# Nanobody swaps against ribosomal protein bS6

The target is small ribosomal subunit protein bS6, from Bacteria candidate phyla.

Target sequence: MLIIWPGGFMRSYENILILDPTIEEDAIEKELKEIENLIKKGGGEIISIDKWGKKKLAYPIKKNDTGYYFLLNLKLKPKAVGDIELKYKLNQNILRYSIIGKEEDAKL

Starting nanobody, numbered sequentially along the chain: EVQLVESGGGQVETGGSLRLSCQASGSISSLDLVAWFRQRPGKEREFVATITIADGSTTYGSSVKGRFTISRDNAKSTVYLQMNSLKPEDTAVYYCYALGRGGSSWGQGTQVTVSS

Modelled complex:
């Protein structure tokens, strides 16, 4: 069931993630599902997940010189972004992240 | 805290070519990736292409693969988007994006208009 909100409740976001390359492939999939559940628990929706693959890092992180790169297209309540970022910061499998609002550029 | 400035946008006819530039305020060698996104009229912003700075590997959105090429010139602190075989649906504002350990940055965008 799709609920259409006024523009102030749900906005679109690009979320880039770089995950720890030392976790097994099935653990990567489990990590992504946990992230999906986090987003849904905050009332968000995942529009798409683009898997960019294993790529080099500019500087090693936790002795890794590569990471798994993802682009997630999300719809989130703006107030949920801070909560999601806090969870990402505490997640030891997430090496780097960015969440940027698509509509914030248009308004500002 | 890298600042990004796009240039190279303009008007071009269907089938034509343009090259966009994204110049960074400092060295790009410390960045993990630089990417191009675009926002077509009436559409949400979408991914176009990305380049991993350390190894030069690239990834493209399905709608531009084979027509667009992303590249880098570390000496000039610049990333390019070569756009060939342009179509009216490529009309958009193109944004440069960078991600590294200092965080993420967006440019202000450059307009590309493809006339039929």

All structures and changes in binding here are computed predictions, not measurements.

## Leucine 99 to methionine

True or false: with leucine 99 to methionine, the nanobody is predicted to bind less well than the template, meaning the best design so far.

False; it is predicted to bind about as well, so the template stays. In the binder's CDR3 loop, Leu99 lies against the target's Ile16, Arg96 and Ser98. Met99 keeps all three and adds the target's Tyr97, suggesting that one flexible, greasy chain can replace another here.

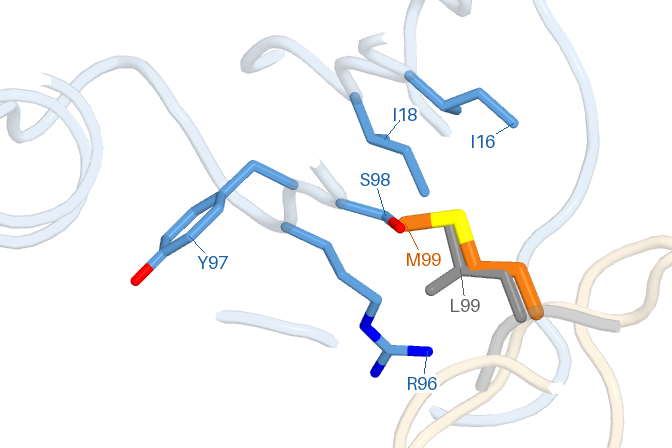
Leucine 99 to methionine near target Ile16, Arg96 and Ser98, with the old side chain grey, the new one orange and target residues blue. The close-ups each come from a single predicted structure, whose polar contacts are dashed; a bond that most other predictions lack is treated as absent in the text.

## Aspartate 55 to asparagine, serine 104 to arginine

Is predicted binding preserved, improved or reduced following aspartate 55 to asparagine and serine 104 to arginine?

Greatly reduced. In CDR2, Asn55 still touches target Lys56 but loses aspartate's negative charge and hydrogen bond to that lysine's backbone. In CDR3, Arg104 trades serine's hydrogen bond with target Ser98 for contact with Ile100. Either swap could be responsible.

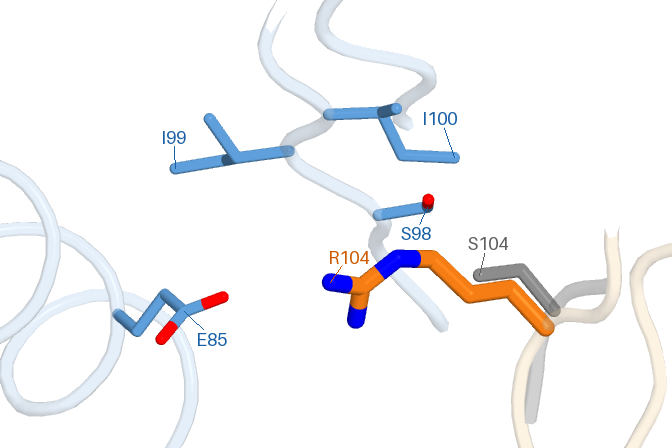
Serine 104 to arginine, with target Ser98 and Ile100.

## Serine 57 to glutamine, tyrosine 97 to asparagine

Are serine 57 to glutamine and tyrosine 97 to asparagine likely to strengthen binding?

No, they are predicted to weaken it. Gln57 in CDR2 loses serine's hydrogen bond to target Lys55. The binder's Tyr97, in CDR3, covers target Ile16 and hydrogen-bonds to Ser98, whereas the small, polar Asn97 only grazes Ile16. Both losses may contribute.

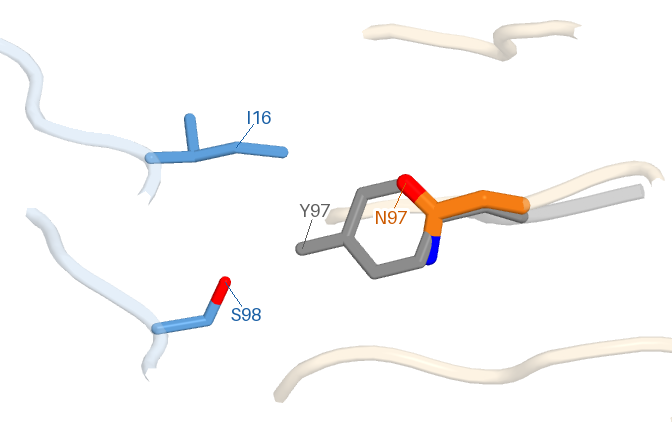
Tyrosine 97 to asparagine, with target Ile16 and Ser98.

## Serine 57 to asparagine, leucine 99 to phenylalanine

Do serine 57 to asparagine and leucine 99 to phenylalanine favour or disfavour binding?

They favour it in the prediction, and this mutant becomes the template. Asn57 preserves the hydrogen bond to target Lys55. Phe99 keeps leucine's partners and also reaches the target's Ile18 and Tyr97. A broad ring may cover this strand surface more fully, though neither swap is tested alone.

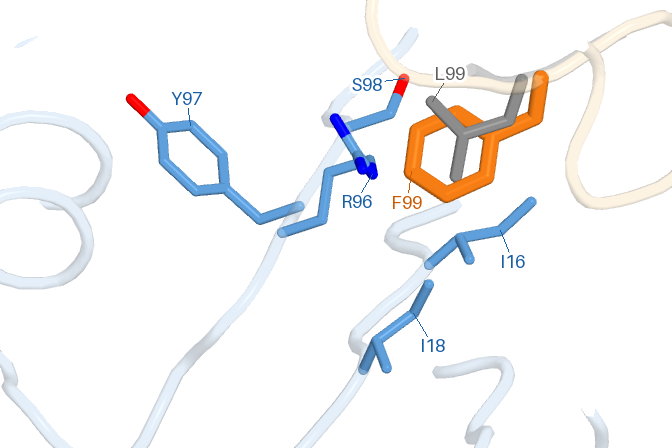
Leucine 99 to phenylalanine, with target Ile16, Ile18, Arg96, Tyr97 and Ser98.

## Aspartate 32 to leucine, leucine 33 to isoleucine

Would aspartate 32 to leucine and leucine 33 to isoleucine, both in CDR1, tighten or loosen the grip on the target?

Tighten it, the prediction says, and both swaps join the template. Asp32 had a salt bridge to target Arg96 and a hydrogen bond to the Ala58 backbone. Leu32 instead nestles against the target's Leu57, Tyr59 and Ile61, while Ile33 retains contact with Trp52 and Tyr69. Covering that hydrophobic loop plausibly outweighs the lost polar bonds, but the gain belongs to the pair.

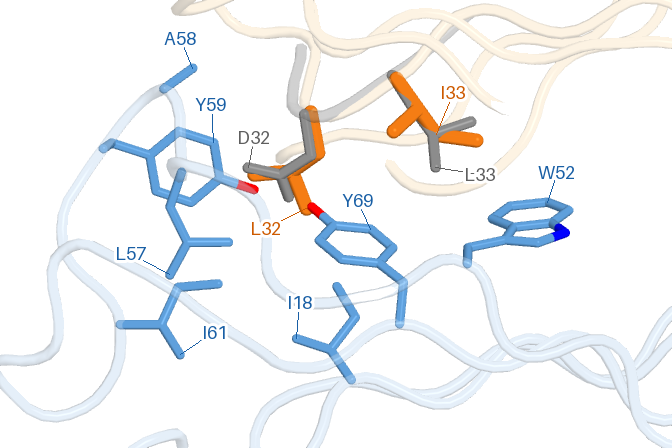
Aspartate 32 to leucine and leucine 33 to isoleucine, with target Trp52, Leu57, Tyr59, Ile61 and Tyr69.

## Threonine 50 to valine

Does the threonine 50 to valine mutant represent an improvement in binding?

Yes, a predicted improvement, and it becomes the template. Both side chains at this CDR2 position rest on target Trp52. Valine has nearly threonine's shape, with a methyl replacing the hydroxyl, so the gain probably comes from a more hydrophobic surface against the ring.

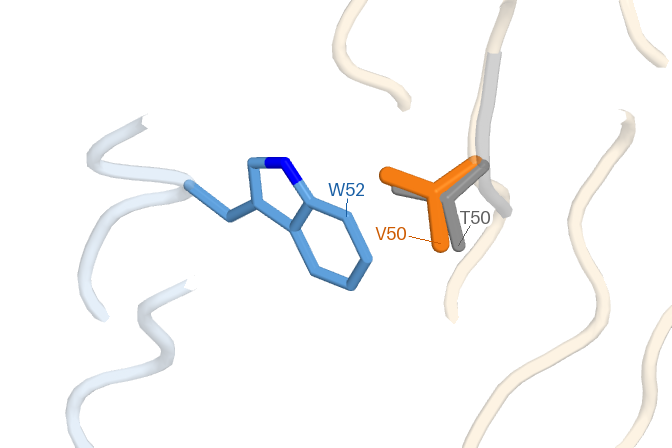
Threonine 50 to valine, with target Trp52.

## Valine 50 to phenylalanine, tyrosine 97 to proline

True or false: with valine 50 to phenylalanine and tyrosine 97 to proline, the nanobody is predicted to bind less well than the template.

True, far less well, and no reliable bound structure emerges. Phe50 may crowd target Trp52, where valine fitted. Pro97 removes the aromatic ring from target Ile16 and could distort the binder's backbone. Without a dependable model, both explanations are conjecture.

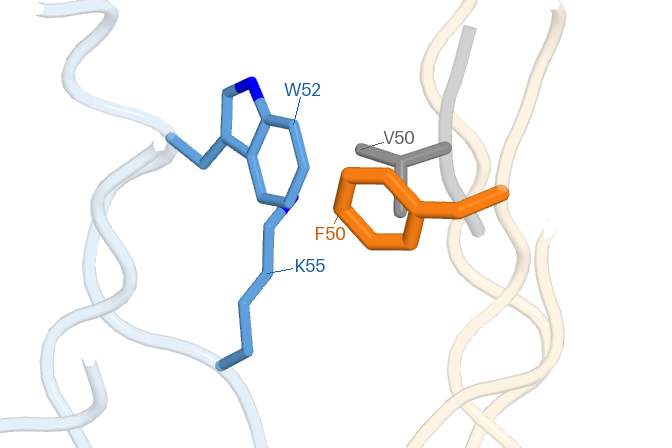
Valine 50 to phenylalanine, with target Trp52 and Lys55.

## Leucine 32 to tyrosine, asparagine 57 to glutamate

Is predicted binding preserved, improved or reduced following leucine 32 to tyrosine and asparagine 57 to glutamate?

Reduced. Tyr32 reaches target Ile18 and Tyr69 but leaves Tyr59, which also loses a backbone hydrogen bond with the binder's Arg101. Glu57 hardly meets target Lys55, despite their opposite charges, and asparagine's hydrogen bond disappears. Like glutamine earlier, glutamate may be too long here.

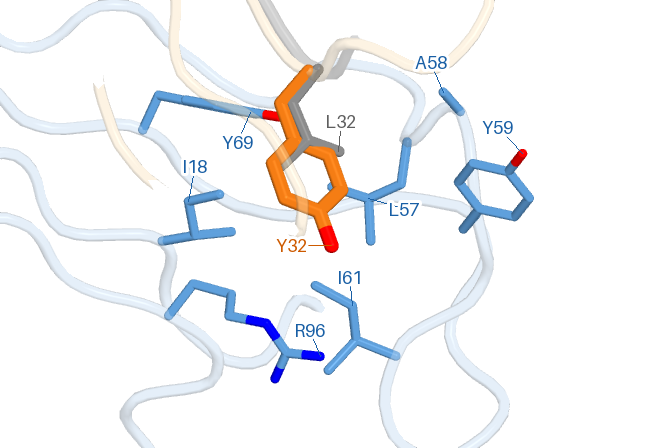
Leucine 32 to tyrosine, with target Ile18, Leu57, Tyr59, Ile61 and Tyr69.

## Aspartate 55 to alanine, phenylalanine 99 to histidine

Are aspartate 55 to alanine and phenylalanine 99 to histidine likely to strengthen binding?

No, predicted binding falls sharply, and the complex cannot be modelled with confidence. Ala55 removes the negative charge beside target Lys56, while His99 puts a smaller, more polar ring where phenylalanine covered target Ile16. Their effects cannot be separated.

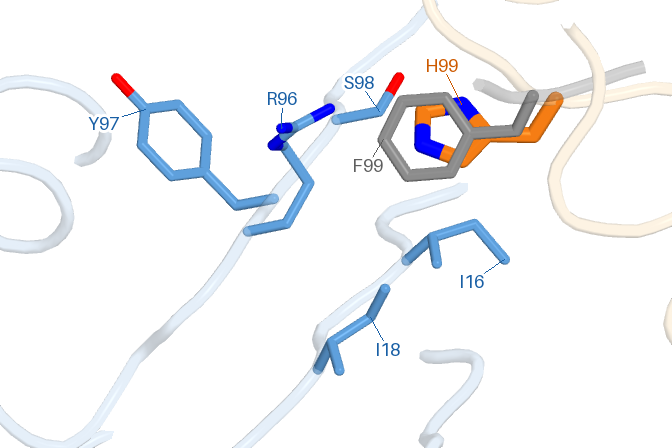
Phenylalanine 99 to histidine, with target Ile16, Arg96 and Ser98.

## Threonine 59 to arginine

Does threonine 59 to arginine favour or disfavour binding?

It strongly disfavours predicted binding. Thr59 in CDR2 lies against target Trp52 and hydrogen-bonds to both its backbone and Lys55. Arg59 still touches Trp52, but trades those bonds for a salt bridge to target Asp50 and a hydrogen bond to the Lys51 backbone. The new links apparently cannot replace the short residue's close fit.

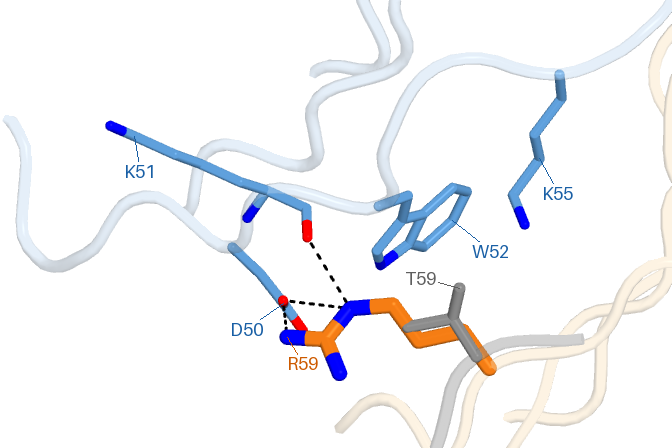
Threonine 59 to arginine, with target Asp50, Lys51, Trp52 and Lys55.

## Alanine 54 to serine, aspartate 55 to glutamine

Would alanine 54 to serine and aspartate 55 to glutamine tighten or loosen the grip?

Loosen it considerably, according to the prediction. Ser54 in CDR2 keeps alanine's contact with target Ala58 but loses Lys56. Gln55 still touches that lysine, now without a complementary charge. The binder's Glu44 also loses a salt bridge to target Lys102. Removing Asp55 again accompanies a large drop, though again alongside another swap.

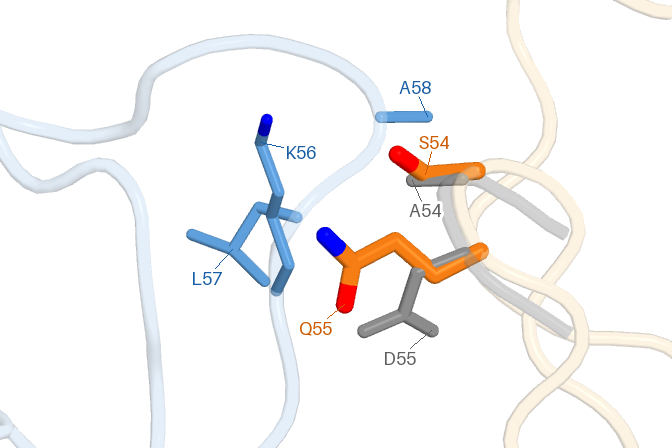
Alanine 54 to serine and aspartate 55 to glutamine, with target Lys56, Leu57 and Ala58.

## Serine 30 to methionine, leucine 31 to threonine

Does the mutant with serine 30 to methionine and leucine 31 to threonine represent an improvement in binding?

Yes, a predicted improvement, and both CDR1 swaps enter the template. Ser30 only brushed the target's Ala58 and Tyr59, whereas Met30 settles against the Tyr59 ring. Position 31 remains marginal, skimming Ala58 before and after. The methionine contact is a possible explanation, but threonine could matter too.

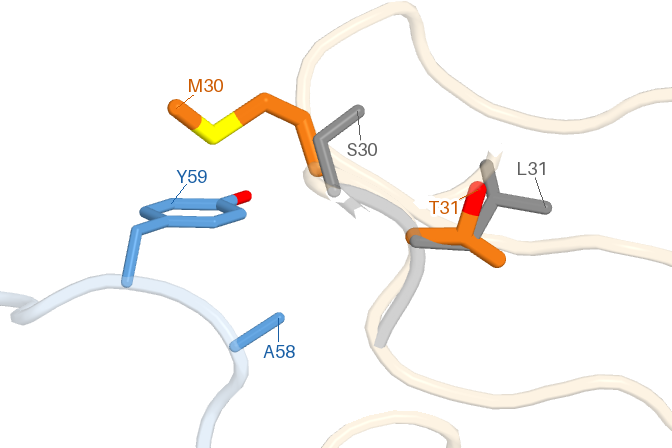
Serine 30 to methionine and leucine 31 to threonine, with target Ala58 and Tyr59.

## Tyrosine 97 to glutamine

True or false: with tyrosine 97 to glutamine, the nanobody is predicted to bind less well than the template.

True, by a wide margin. The binder's Tyr97 covers target Ile16, while Gln97 makes only glancing contact with Ile16, Ser98 and Ile100. Nearby, the binder's Gly100 loses its backbone hydrogen bond to target Arg96. This lone swap suggests that a flexible amide is a poor substitute for the ring.

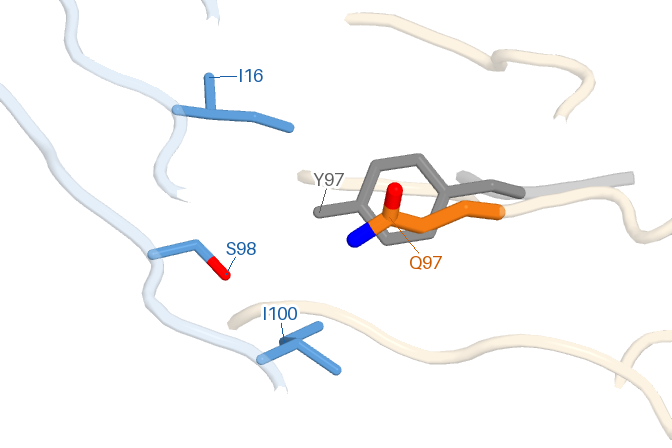
Tyrosine 97 to glutamine, with target Ile16, Ser98 and Ile100.

## Aspartate 55 to tyrosine, phenylalanine 99 to tyrosine

Is predicted binding preserved, improved or reduced following aspartate 55 to tyrosine and phenylalanine 99 to tyrosine?

Greatly reduced, with no trustworthy model of the complex. Tyr55 replaces the small acid beside target Lys56 with a bulky neutral ring. Tyr99 adds a hydroxyl that may lack room or a partner near target Ile16. Because Asp55 is also gone, the result cannot rule out tyrosine at 99.

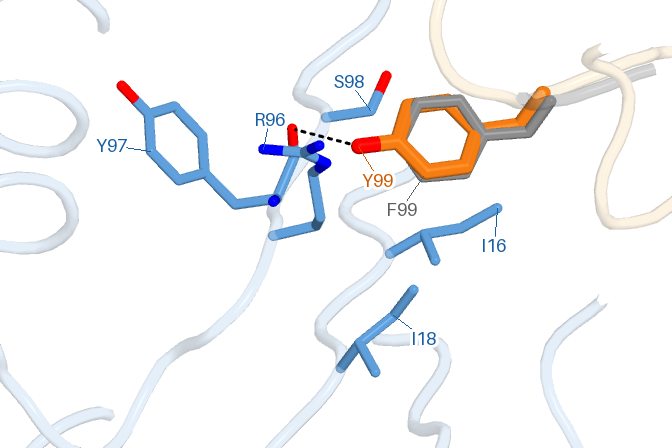
Phenylalanine 99 to tyrosine, with target Ile16, Arg96 and Ser98.

## Valine 50 to histidine, tyrosine 97 to methionine

Are valine 50 to histidine and tyrosine 97 to methionine likely to strengthen binding?

No, they are expected to weaken it. His50 keeps target Trp52 and reaches Lys55, but the binder's Thr52 loses contact with target Lys55 and Lys56, and its Thr59 loses the bond to Trp52's backbone. The larger residue may displace CDR2. Met97 still meets target Ile16, though without tyrosine's flat face, so either swap could contribute.

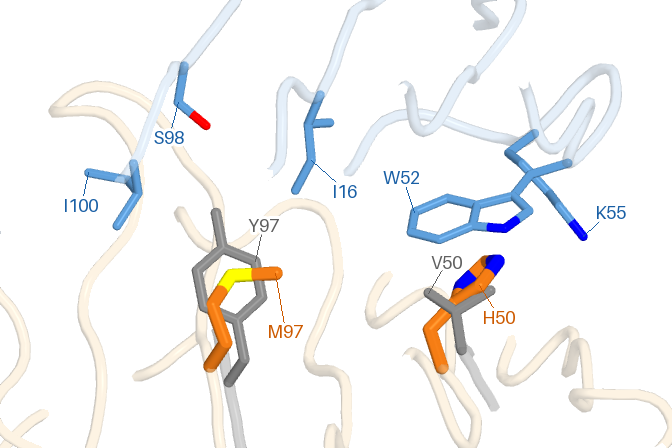
Valine 50 to histidine and tyrosine 97 to methionine, with target Ile16, Trp52 and Lys55.

## Glycine 100 to glutamine

Does glycine 100 to glutamine favour or disfavour binding?

It does neither in the prediction, and the template keeps glycine. This CDR3 position hydrogen-bonds to target Arg96 through its own backbone, which glutamine does equally well. The added side chain seems tolerated but makes no substantial contact.

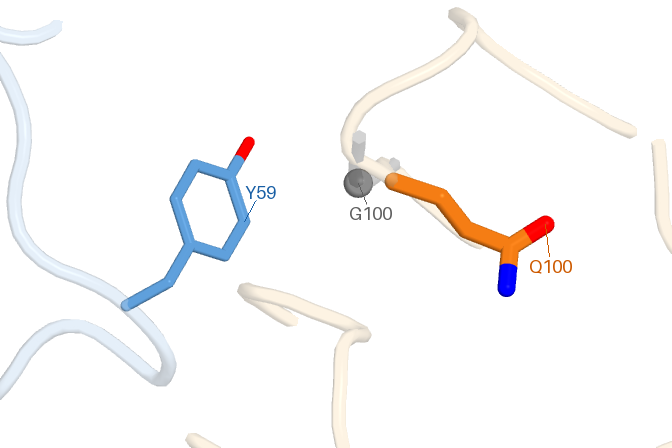
Glycine 100 to glutamine, with target Tyr59.

## Methionine 30 to glycine, isoleucine 33 to leucine

Would methionine 30 to glycine and isoleucine 33 to leucine tighten or loosen the grip?

Neither, the prediction suggests, so the template stays. Gly30 gives up most of methionine's contact with target Tyr59, while Leu33 keeps target Tyr69 and adds Ile16. A loss and a gain may cancel, or Met30 may matter less than its contact implies.

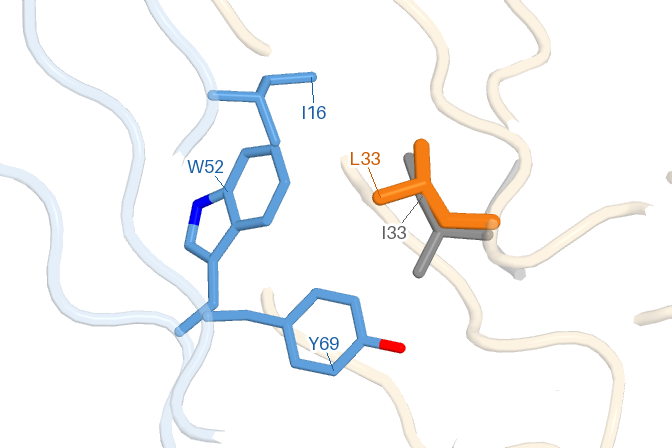
Isoleucine 33 to leucine, with target Ile16, Trp52 and Tyr69.

## Tyrosine 97 to phenylalanine

Does the tyrosine 97 to phenylalanine mutant represent an improvement in binding?

No; predicted binding is about level, and the template keeps tyrosine. Phe97 still covers target Ile16 and adds Ile100, while the binder's Ser104 loses its hydrogen bond to target Ser98. Set beside the glutamine mutant, this suggests that the ring matters and its hydroxyl is dispensable.

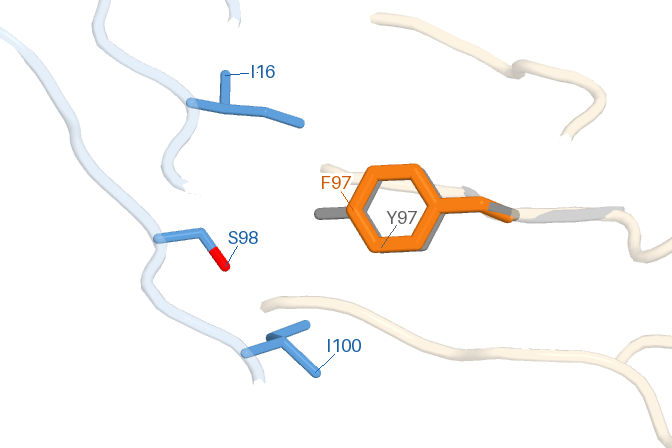
Tyrosine 97 to phenylalanine, with target Ile16, Ser98 and Ile100.

## What this target wants from a binder

The best design carries Met30, Thr31, Leu32, Ile33, Val50, Asn57 and Phe99. It is predicted to bind far better than the starting nanobody, with a confidently modelled interface.

Final sequence: EVQLVESGGGQVETGGSLRLSCQASGSISMTLIVAWFRQRPGKEREFVAVITIADGNTTYGSSVKGRFTISRDNAKSTVYLQMNSLKPEDTAVYYCYAFGRGGSSWGQGTQVTVSS

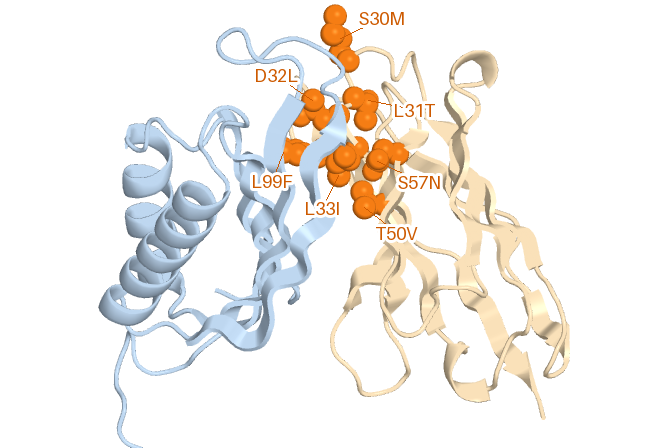
The final complex, with the target pale blue, the binder pale orange and side chains that differ from the start as orange spheres.

The predictions favour hydrophobic cover for the target's strands and neighbouring loop. The clearest cases are an aromatic ring at binder position 97 over target Ile16 and a compact valine at 50 against Trp52. Paired swaps also support phenylalanine at 99 beside target Ile16, Arg96 and Ser98, and leucine at 32 against Leu57, Tyr59 and Ile61. Positions 30, 33 and 100 appear more forgiving.

Near target Lys55 and Lys56, the predictions favour short polar side chains: Thr59, asparagine or serine at 57, and probably Asp55, although it is never swapped alone. The untested framework adds Phe47 against target Trp52, and salt bridges from Glu44 and Arg45 to target Lys75 and Glu14, respectively.

The predictions argue against glutamine at 97 and arginine at 59 and, less certainly, against other non-aromatic residues at 97, rings at 50, longer chains at 57 and removing the acid at 55. On this surface, a close fit appears to count for more than an extra salt bridge.